# An antibody Fv at the surface of the pyocin-S1 immunity protein

The starting design was an antibody Fv that lay across helices and an adjoining loop of the pyocin-S1 immunity protein from Pseudomonas aeruginosa. All structures and effects on binding described here were computed, not measured.

Target sequence: MKSKISEYTEKEFLEFVEDIYTNNKKKFPTEESHIQAVLEFKKLTEHPSGSDLLYYPNENREDSPAGVVKEVKEWRASKGLPGFKAG

Starting design: VH: QVQLQQSGPRLVRPSQTLSLTCAISGDSVSSRRSRWSWIRQSPSRGLEWLGRTYYRRRWNNDYAVSVKSRITVNPDTSRNQFTLQLNSVTPEDTALYYCARKTAGLSLGSFDYWGQGTLVTVSS VL: QSALTQPASVSGSPGQSITISCTGTSSDVGLLYGVSWYQQHPDKAPKVLLYDDNKRPSGVSSRFSGSKSGNTASLTISGLQAEDQADYHCSSLARITSVVFGGGTKLTVL

The predicted pose of the binder on its target:
């Protein structure tokens, strides 16, 4: 199991965010599993806004999984934190 | 600063509809970063979240299972307010009713501004 | 009955520390995400004291602190003052979209 965001490609992380955003029942069959996925997102991103990135998007960016990933990528770069894995 | 001002009748007869209004200043009911809830409080049940309305891409509602068949929460953008309608009330609906805001920055479960409360009695 | 269990009452003397517990009754709706705490004085609306288990909003005294271990969250009030006499409520997510509250705890300052 991947424990750091640098173990994900951008595409893999986008797919993870898409599954949370849509509440994909095949991936998250229970409310507990969906909540655990949101907690994992918080842990992986280390972003101070946490789950707000998913549920309270800033008005000045796209309200979409791609918008979430872009904000995470840019914030982590701005803090000198490792980004996504290449390719 | 954000203020929530409640209004509505305090006495409602059984089987009628309970209706309350929450007027908002310092924020917009259509703010994409705010969620607008009704919460009630009684000695026997404590605080009980009833439902919410909010704007995100479209108007959305979520309701507590316990009242889902009887509740409607509607925004009114022209007056910058939102309402509670609870149909077919019984004495069990007697409670102190609050409107409340949830916003970004205080987690998914926190309410930072509350109305002053309206004690609604359901009695014949 | 509440999905979150709190003691009905607690008491303490000025200057002491007290702790109020909040225990989940189901693993699905327990304390997985994070716990909020509210203070409510008589005839007043609740006021948020803590969110995400232990975070304080601006303007809330550092005398209020929180912790969580397993399925129990705790609010600790240090240096108890007469003005702390109030009801205290915990809350947590039942779903991503909904909230449950504990039954509330009446704190008496003797």
């Amino acid at each position: 199991m991947k424990s750091k965001i640098s173990e994900y490609t951008e595409k893999e992380f986008l797919e993870f965010v898409e599954d949370i955003y849509t509440n994909n029942k095949k991936k998250f069959p229970t409310e507990e599993s969906h909540i655990q996925a949101v907690l994992e997102f918080k842990k992986l991103t280390e972003h101070p806004s946490g789950s707000d990135l998913l549920y309270y998007p800033n008005e000045n960016r796209e309200d979409s999984p791609a918008g979430v990933v872009k904000e995470v990528k840019e914030w982590r770069a701005s803090k000198g934190l490792p980004g996504f894995k290449a390719g | 600063q954000v203020q929530l001002q409640q209004s509505g009748p305090r006495l409602v007869r059984p089987s009628q509809t309970l209706s309350l209004t929450c007027a908002i200043s310092g924020d917009s009911v259509s703010s994409r970063r705010s969620r607008w809830s009704w919460i009630r409080q009684s000695p026997s049940r404590g605080l009980e979240w009833l439902g919410r309305t909010y704007y995100r891409r479209r108007w959305n509602n979520d309701y507590a299972v316990s009242v889902k068949s009887r509740i409607t929460v509607n925004p009114d953008t022209s007056r910058n307010q939102f309402t509670l309608q609870l149909n077919s009330v019984t004495p069990e609906d007697t409670a102190l009713y609050y409107c409340a805001r949830k916003t970004a920055g205080l987690s998914l479960g926190s309410f930072d501004y509350w109305g002053q409360g309206t004690l609604v009695t359901v009695s014949s | 009955q509440s999905a979150l269990t709190q003691p009905a009452s607690v008491s303490g003397s000025p200057g002491q520390s007290i702790t109020i517990s909040c225990t989940g009754t189901s693993s699905d709706v327990g304390l997985l995400y994070g716990v909020s705490w509210y203070q409510q004085h008589p005839d007043k609306a609740p006021k948020v004291l803590l969110y995400d288990d232990n975070k304080r909003p601006s303007g809330v005294s550092s005398r209020f602190s929180g912790s969580k271990s397993g399925n129990t969250a705790s609010l600790t009030i240090s240096g108890l003052q007469a003005e702390d006499q109030a009801d205290y409520h915990c809350s947590s997510l039942a779903r991503i979209t909904s909230v449950v509250f504990g039954g509330g705890t009446k704190l008496t300052v003797l």

Numbering is sequential along each chain, and residues without a chain label belong to the target. The heavy chain covered the target from S51 to D63, including Y55 and Y56, and reached Y21. The light chain lay mainly along the helix from E31 to K42. Each trial modified the parent, meaning the best design so far.

## The acidic flanks and the E31–K42 helix

Trial 1 combined heavy-chain R57N + light-chain R95S, replacing arginines that rested against D63 and E31, respectively. The modelled interface improved, and the variant became the parent. The asparagine hydrogen-bonded to D63 and the serine still met E31, suggesting that short polar groups could serve at these acidic sites.

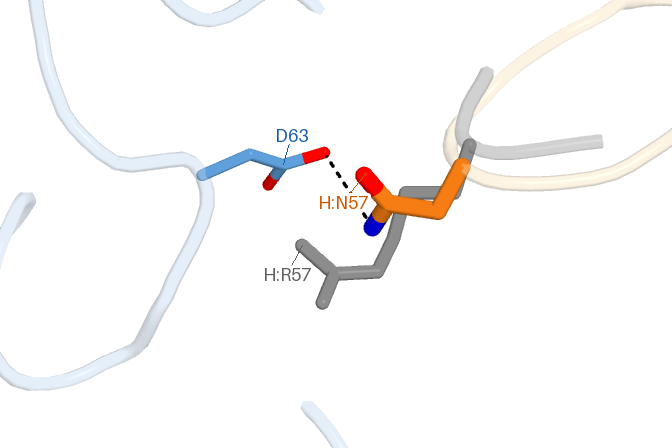
Heavy-chain R57N beside target D63, with the old side chain gray, the new one orange and target residues blue. Only one of the repeated predictions is pictured each time, with dashes for its possible hydrogen bonds; some don't hold up in repeat predictions, and the text doesn't count them.

Trial 2 introduced heavy-chain N57R + light-chain G34I + V99W. Of the old residues, only the asparagine had a steady partner, D63. The set was predicted to be slightly advantageous and was retained. The arginine formed a salt bridge with D63 and the isoleucine reached L39, perhaps offsetting losses that included the hydrogen bond from light-chain Y33 to target S51.

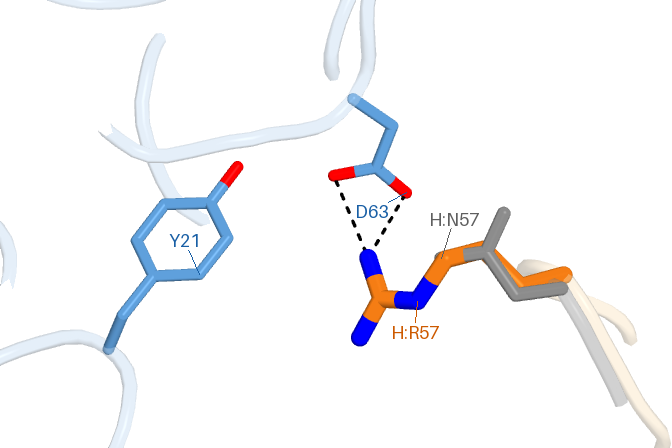
Heavy-chain N57R with target Y21 and D63.

Trial 3 made heavy-chain R57N + K102M + light-chain I34F, at residues that paired with D63, grazed Y56 and touched L39, respectively. The result was computed to be favorable and was carried forward. The asparagine regained its hydrogen bond, and the phenylalanine spanned I35, L39 and K42. Broader nonpolar packing may have helped, although its contribution was not isolated.

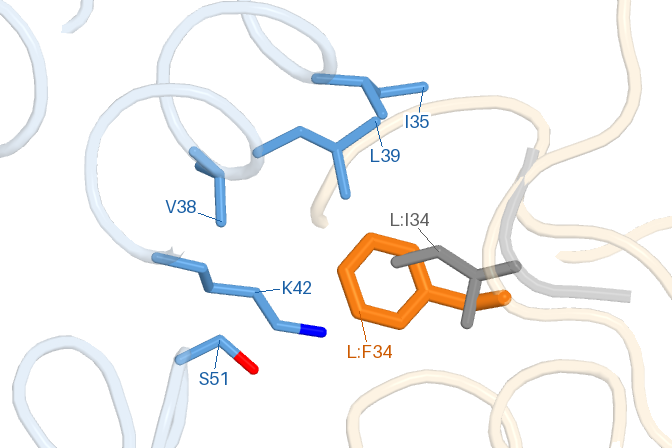
Light-chain I34F with target I35, V38, L39, K42 and S51.

Trial 4 comprised heavy-chain R32G + L108F + light-chain Y33L + W99T. The arginine had paired with E59, the leucine had touched S51 and Y55, and the tyrosine had lain along the helix, hydrogen-bonding to E32 and Q36. The tryptophan had no steady partner. The modelled interface deteriorated. The salt bridge and those hydrogen bonds disappeared and packing narrowed, any of which could have contributed.

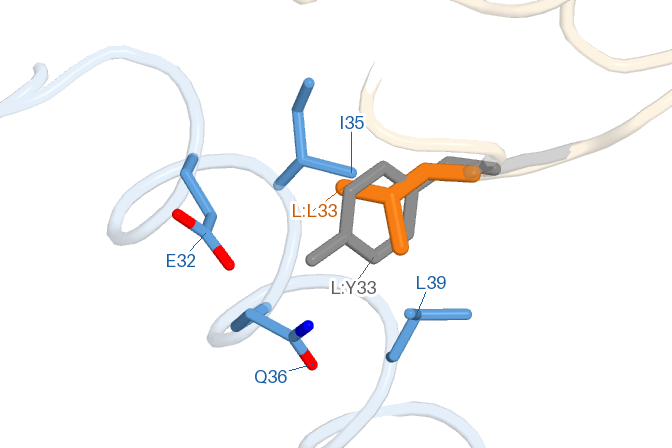
Light-chain Y33L with target E32, I35, Q36 and L39.

## Around Y21, Y55 and Y56

Trial 5 tested heavy-chain R56K + light-chain L31S + A94L. The arginine had hydrogen-bonded to Y21 and the L54 backbone, rested on Y55 and paired with D63; the light-chain residues only skimmed the helix. The set was computed to be slightly unfavorable. Lysine retained L54 and D63 but lost Y21 and Y55, plausibly because its amine could not bridge partners as a broad guanidinium group can.

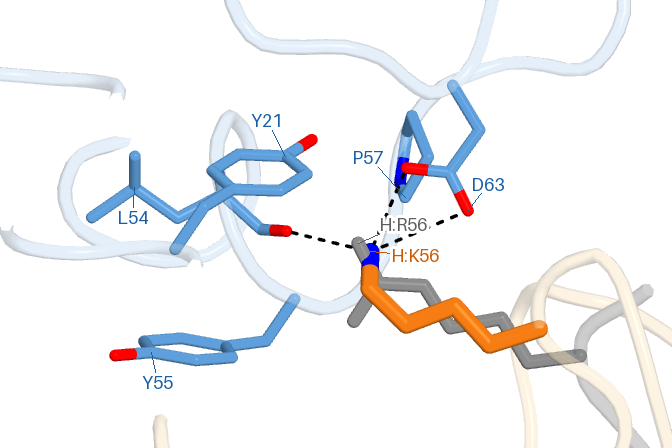
Heavy-chain R56K with target Y21, L54, Y55, P57 and D63.

Trial 6 joined heavy-chain R56K + M102K + light-chain F34G, altering the same arginine, a methionine grazing Y56 and the ring over I35, L39 and K42. It was predicted to be severely damaging. Heavy-chain K56 bonded to neither Y21 nor L54, the glycine made no steady contact, and light-chain Y33 lost its hydrogen bonds. Weakening both chains' contacts together may explain the size of the effect.

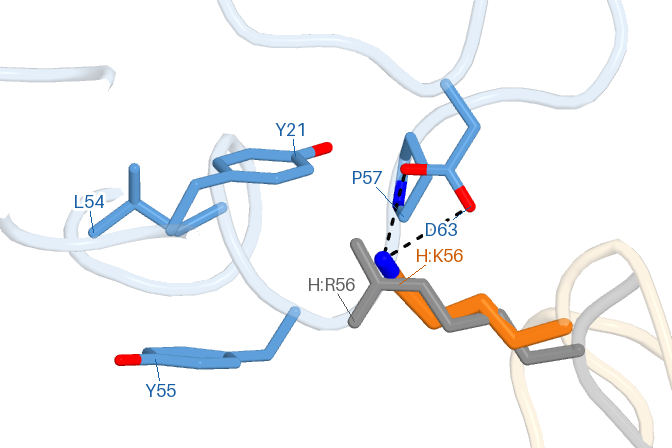
Heavy-chain R56K among target Y21, L54, Y55, P57 and D63.

In trial 7, heavy-chain T103G replaced a residue at the fringe of Y56. The modelled interface deteriorated. Glycine remained equally peripheral, while heavy-chain R56 lost its packing on Y55. Added loop flexibility was a possible cause, since the local contacts offered none.

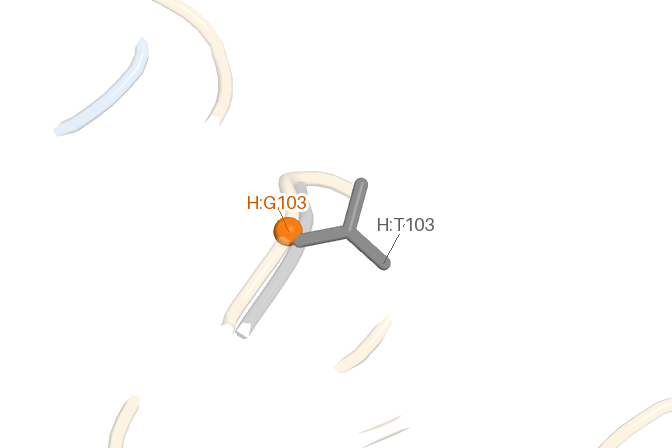
Heavy-chain T103G, with no target residue near enough to draw.

## The helical face beneath the light chain

Trial 8 applied heavy-chain M102A + light-chain Y33E + F34A + W99V. The tyrosine and phenylalanine had covered the helix from E32 to K42, whereas the others made little or no contact. The set was predicted to be tolerated, with no clear change, and the parent stayed. Glutamate kept a hydrogen bond to Q36 and packing on I35 but approached the like-charged E32, and light-chain A34 had no steady partner. The contacts did not explain this tolerance.

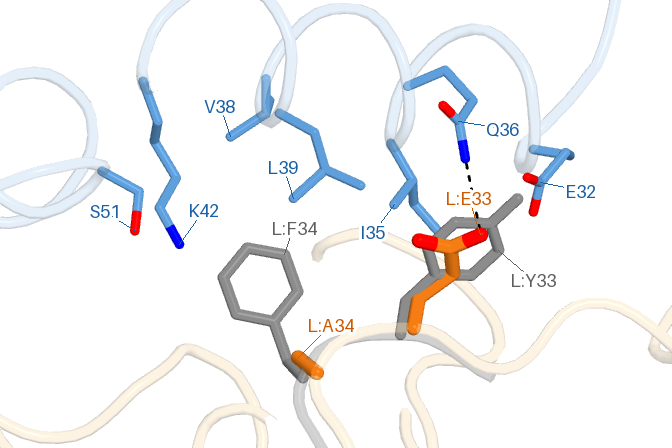
Light-chain Y33E + F34A with target residues including E32, I35, Q36, L39 and K42.

Trial 9 made light-chain Y33W + A94L + I96S. The tyrosine had bonded to E32 and Q36, the alanine had skimmed E31 and I35, and the isoleucine had nestled among H34, I35, V38 and Y55. The outcome was computed to be strongly unfavorable. Tryptophan preserved packing without the hydrogen bonds, and serine scarcely reached the isoleucine's patch. Vacating this largely hydrophobic site was a likely contributor.

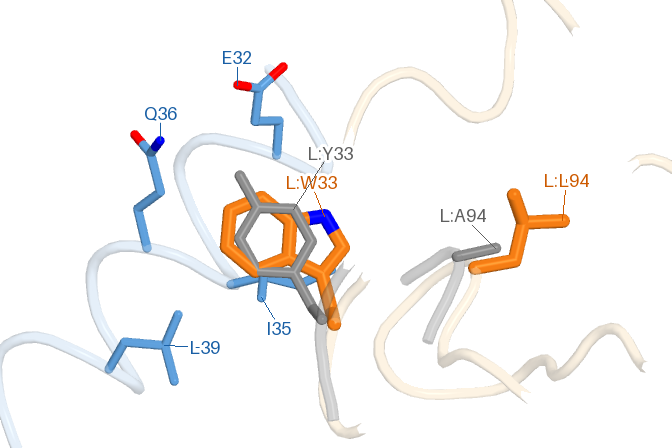
Light-chain Y33W + A94L with target E32, I35, Q36 and L39.

## The E59 loop and the interface rim

Trial 10 combined heavy-chain R32K + light-chain L31R + S95R, at residues that paired with E59, grazed E32 and touched E31, respectively. The modelled interface deteriorated sharply. A salt bridge formed with E31, but the one with E59 vanished, and light-chain K55 neared the like-charged target K42. Extra positive charge apparently did not suffice to complement this acidic surface.

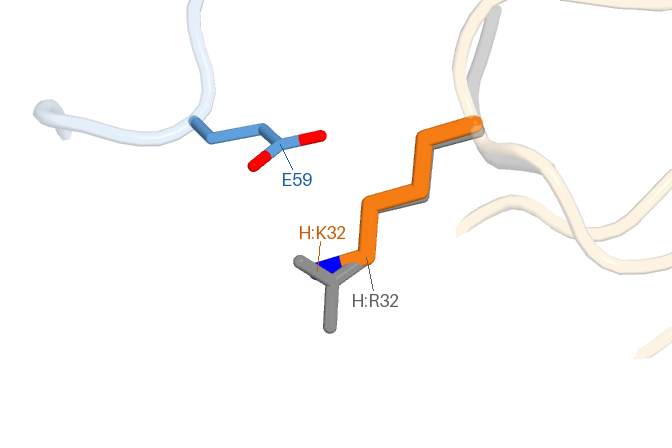
Heavy-chain R32K beside target E59.

Trial 11 introduced heavy-chain N60Y + S107G + light-chain L31S + A94L. The asparagine had no steady partner, the serine brushed S51 and D52, and the light-chain pair skimmed the helix. Predicted to be slightly advantageous, this variant became the parent. The new residues remained peripheral and heavy-chain N57 lost its bond to D63, so the contacts left the gain unexplained.

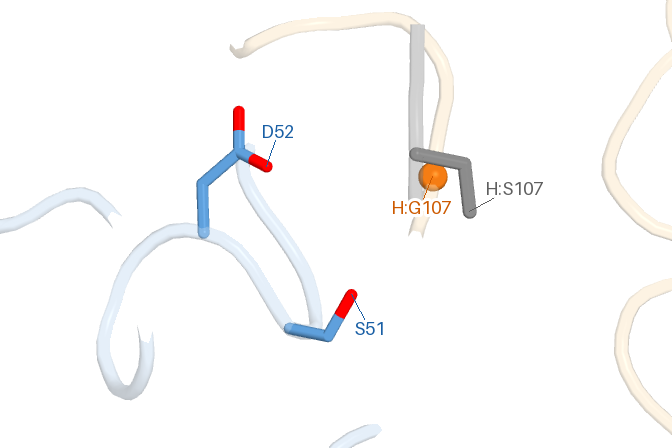
Heavy-chain S107G with target S51 and D52.

In trial 12, heavy-chain R32E + R33L replaced arginines that paired with E59 and hydrogen-bonded to the Y56 backbone. The pair was computed to be roughly neutral and was not adopted. Both interactions disappeared, but the glutamate met P57, and hydrogen bonds arose from heavy-chain R56 to the target Y55 backbone and from heavy-chain G107 to target Y56. These may have compensated.

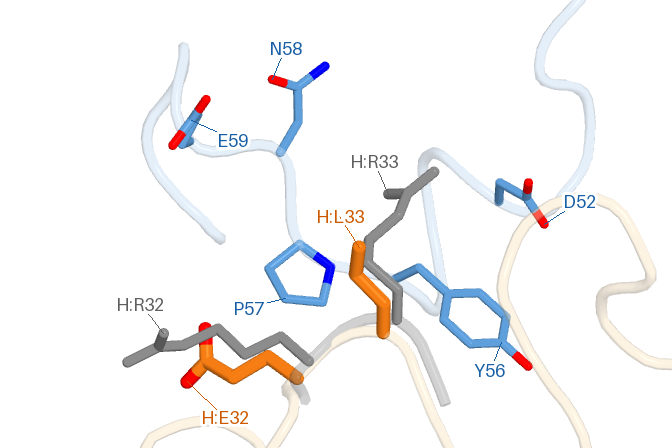
Heavy-chain R32E + R33L with target D52, Y56, P57, N58 and E59.

## The CDR-H3 and CDR-L3 contacts

Trial 13 tested heavy-chain A104M + G107Y + light-chain I96Q. The alanine had rested on Y56, the glycine had brushed S51 and Y56, and the isoleucine had occupied the patch beside Y55. The set was predicted to be severely damaging. The Fv adopted a different pose, with methionine on I35 and Y55, glutamine at T30 and tyrosine without steady contact. Added bulk, lost hydrophobicity or both may have displaced it.

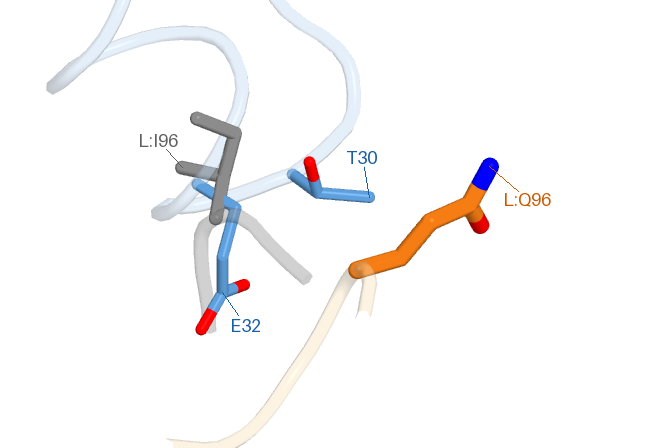
Light-chain I96Q with target T30 and E32, the old binder superimposed on the new pose.

Trial 14 comprised heavy-chain T103E + G107S + light-chain I96L, changing residues on the edge of Y56 and the same isoleucine. The modelled interface deteriorated. Although the serine hydrogen-bonded to D52, the leucine kept H34, I35 and V38 without reaching Y55. Side-chain shape may have mattered, as may the added negative charge near an acidic surface.

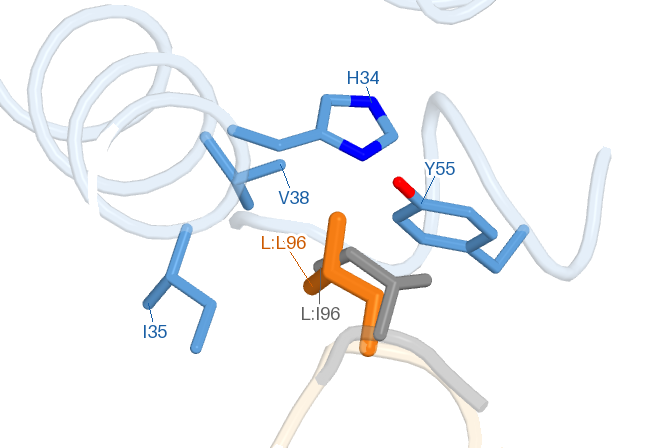
Light-chain I96L with target H34, I35, V38 and Y55.

Trial 15 isolated light-chain S95R, where serine had touched E31. It was computed to be unfavorable. Arginine gained a salt bridge with E31, but light-chain F34 lost contact with I35. The cost of accommodating a long, charged side chain probably exceeded the value of the ion pair.

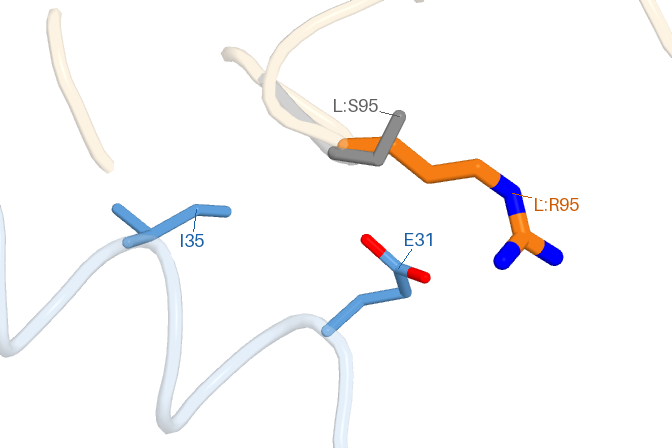
Light-chain S95R with target E31 and I35.

In trial 16, heavy-chain L108F enlarged a residue lying against S51 and Y55. The substitution was predicted to be damaging. Phenylalanine had the same partners, while the E59 salt bridge and the contact of light-chain F34 with I35 were lost, suggesting that the ring disturbed the wider fit.

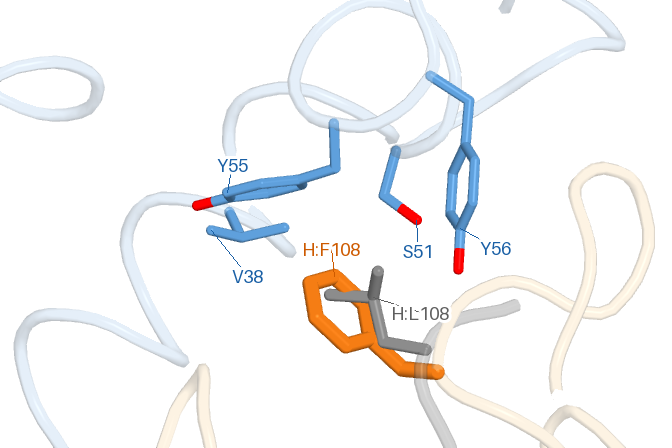
Heavy-chain L108F with target V38, S51, Y55 and Y56.

Trial 17 made light-chain S95Y at the serine adjoining E31. The modelled interface deteriorated. Tyrosine still touched only E31, while salt bridges to E59 and K42 and some packing on I35 were lost elsewhere. As with arginine, bulk seemed poorly accommodated here.

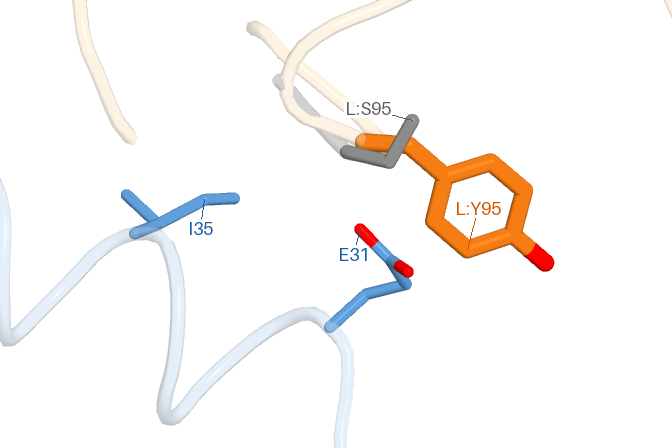
Light-chain S95Y with target E31 and I35.

In trial 18, heavy-chain T103I replaced the threonine at the fringe of Y56. It was computed to be slightly favorable and was retained. The contacts were unchanged and gave no explanation. Isoleucine and threonine are both β-branched, unlike glycine and glutamate, so an effect on loop shape was possible.

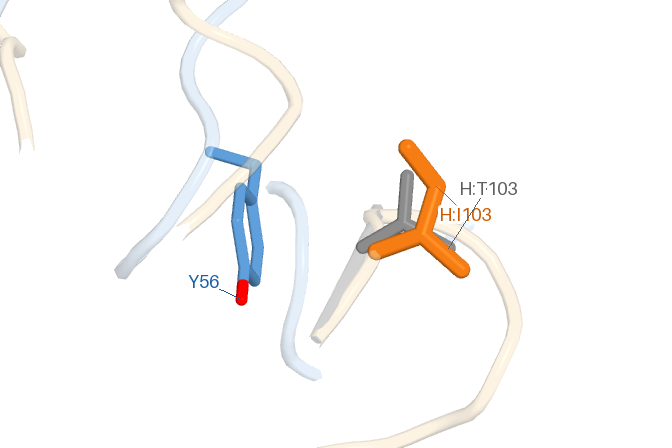
Heavy-chain T103I beside target Y56.

## The whole interface

Trial 18 gave the best design overall, with a confidently predicted interface computed to be far more favorable than the starting one. It carried heavy-chain R57N + N60Y + K102M + T103I + S107G and light-chain L31S + G34I + A94L + R95S + V99W, with the light-chain isoleucine at position 34 subsequently replaced by phenylalanine.

Final design: VH: QVQLQQSGPRLVRPSQTLSLTCAISGDSVSSRRSRWSWIRQSPSRGLEWLGRTYYRNRWYNDYAVSVKSRITVNPDTSRNQFTLQLNSVTPEDTALYYCARMIAGLGLGSFDYWGQGTLVTVSS VL: QSALTQPASVSGSPGQSITISCTGTSSDVGSLYFVSWYQQHPDKAPKVLLYDDNKRPSGVSSRFSGSKSGNTASLTISGLQAEDQADYHCSSLLSITSWVFGGGTKLTVL

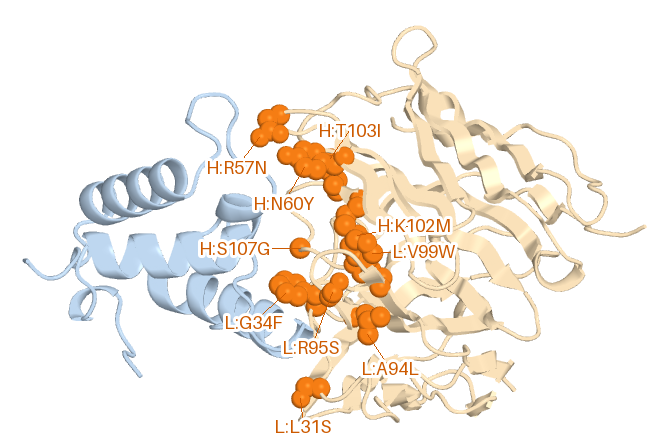
The final complex, with the target pale blue, the binder pale orange and side chains that differ from the start as orange spheres.

The predictions favored a binder that engaged both the E31–K42 helix and the S51–D63 segment. On the helix, they favored a branched hydrophobic residue, light-chain I96, reaching across to target Y55, with the small light-chain S95 beside it. The aromatic light-chain Y33 and light-chain F34 covered I35 and L39, although one combination replaced both without clear cost.

On the other segment, they favored arginine at heavy-chain 56 to link Y21, L54, Y55 and D63, leucine over phenylalanine at heavy-chain 108, and a β-branched residue at heavy-chain 103. Heavy-chain R35, A104 and G105 kept their contacts around target D52, Y55 and Y56, but were never tested individually. Heavy-chain R32 paired with E59, yet was replaceable in one combination.

The predictions argued against bulky residues at light-chain 95 and glycine at heavy-chain 103. From combined substitutions only, they also disfavored polar residues at light-chain 96 and lysine at heavy-chain 56. Preserving the overall fit appeared more useful than adding a salt bridge at the rim.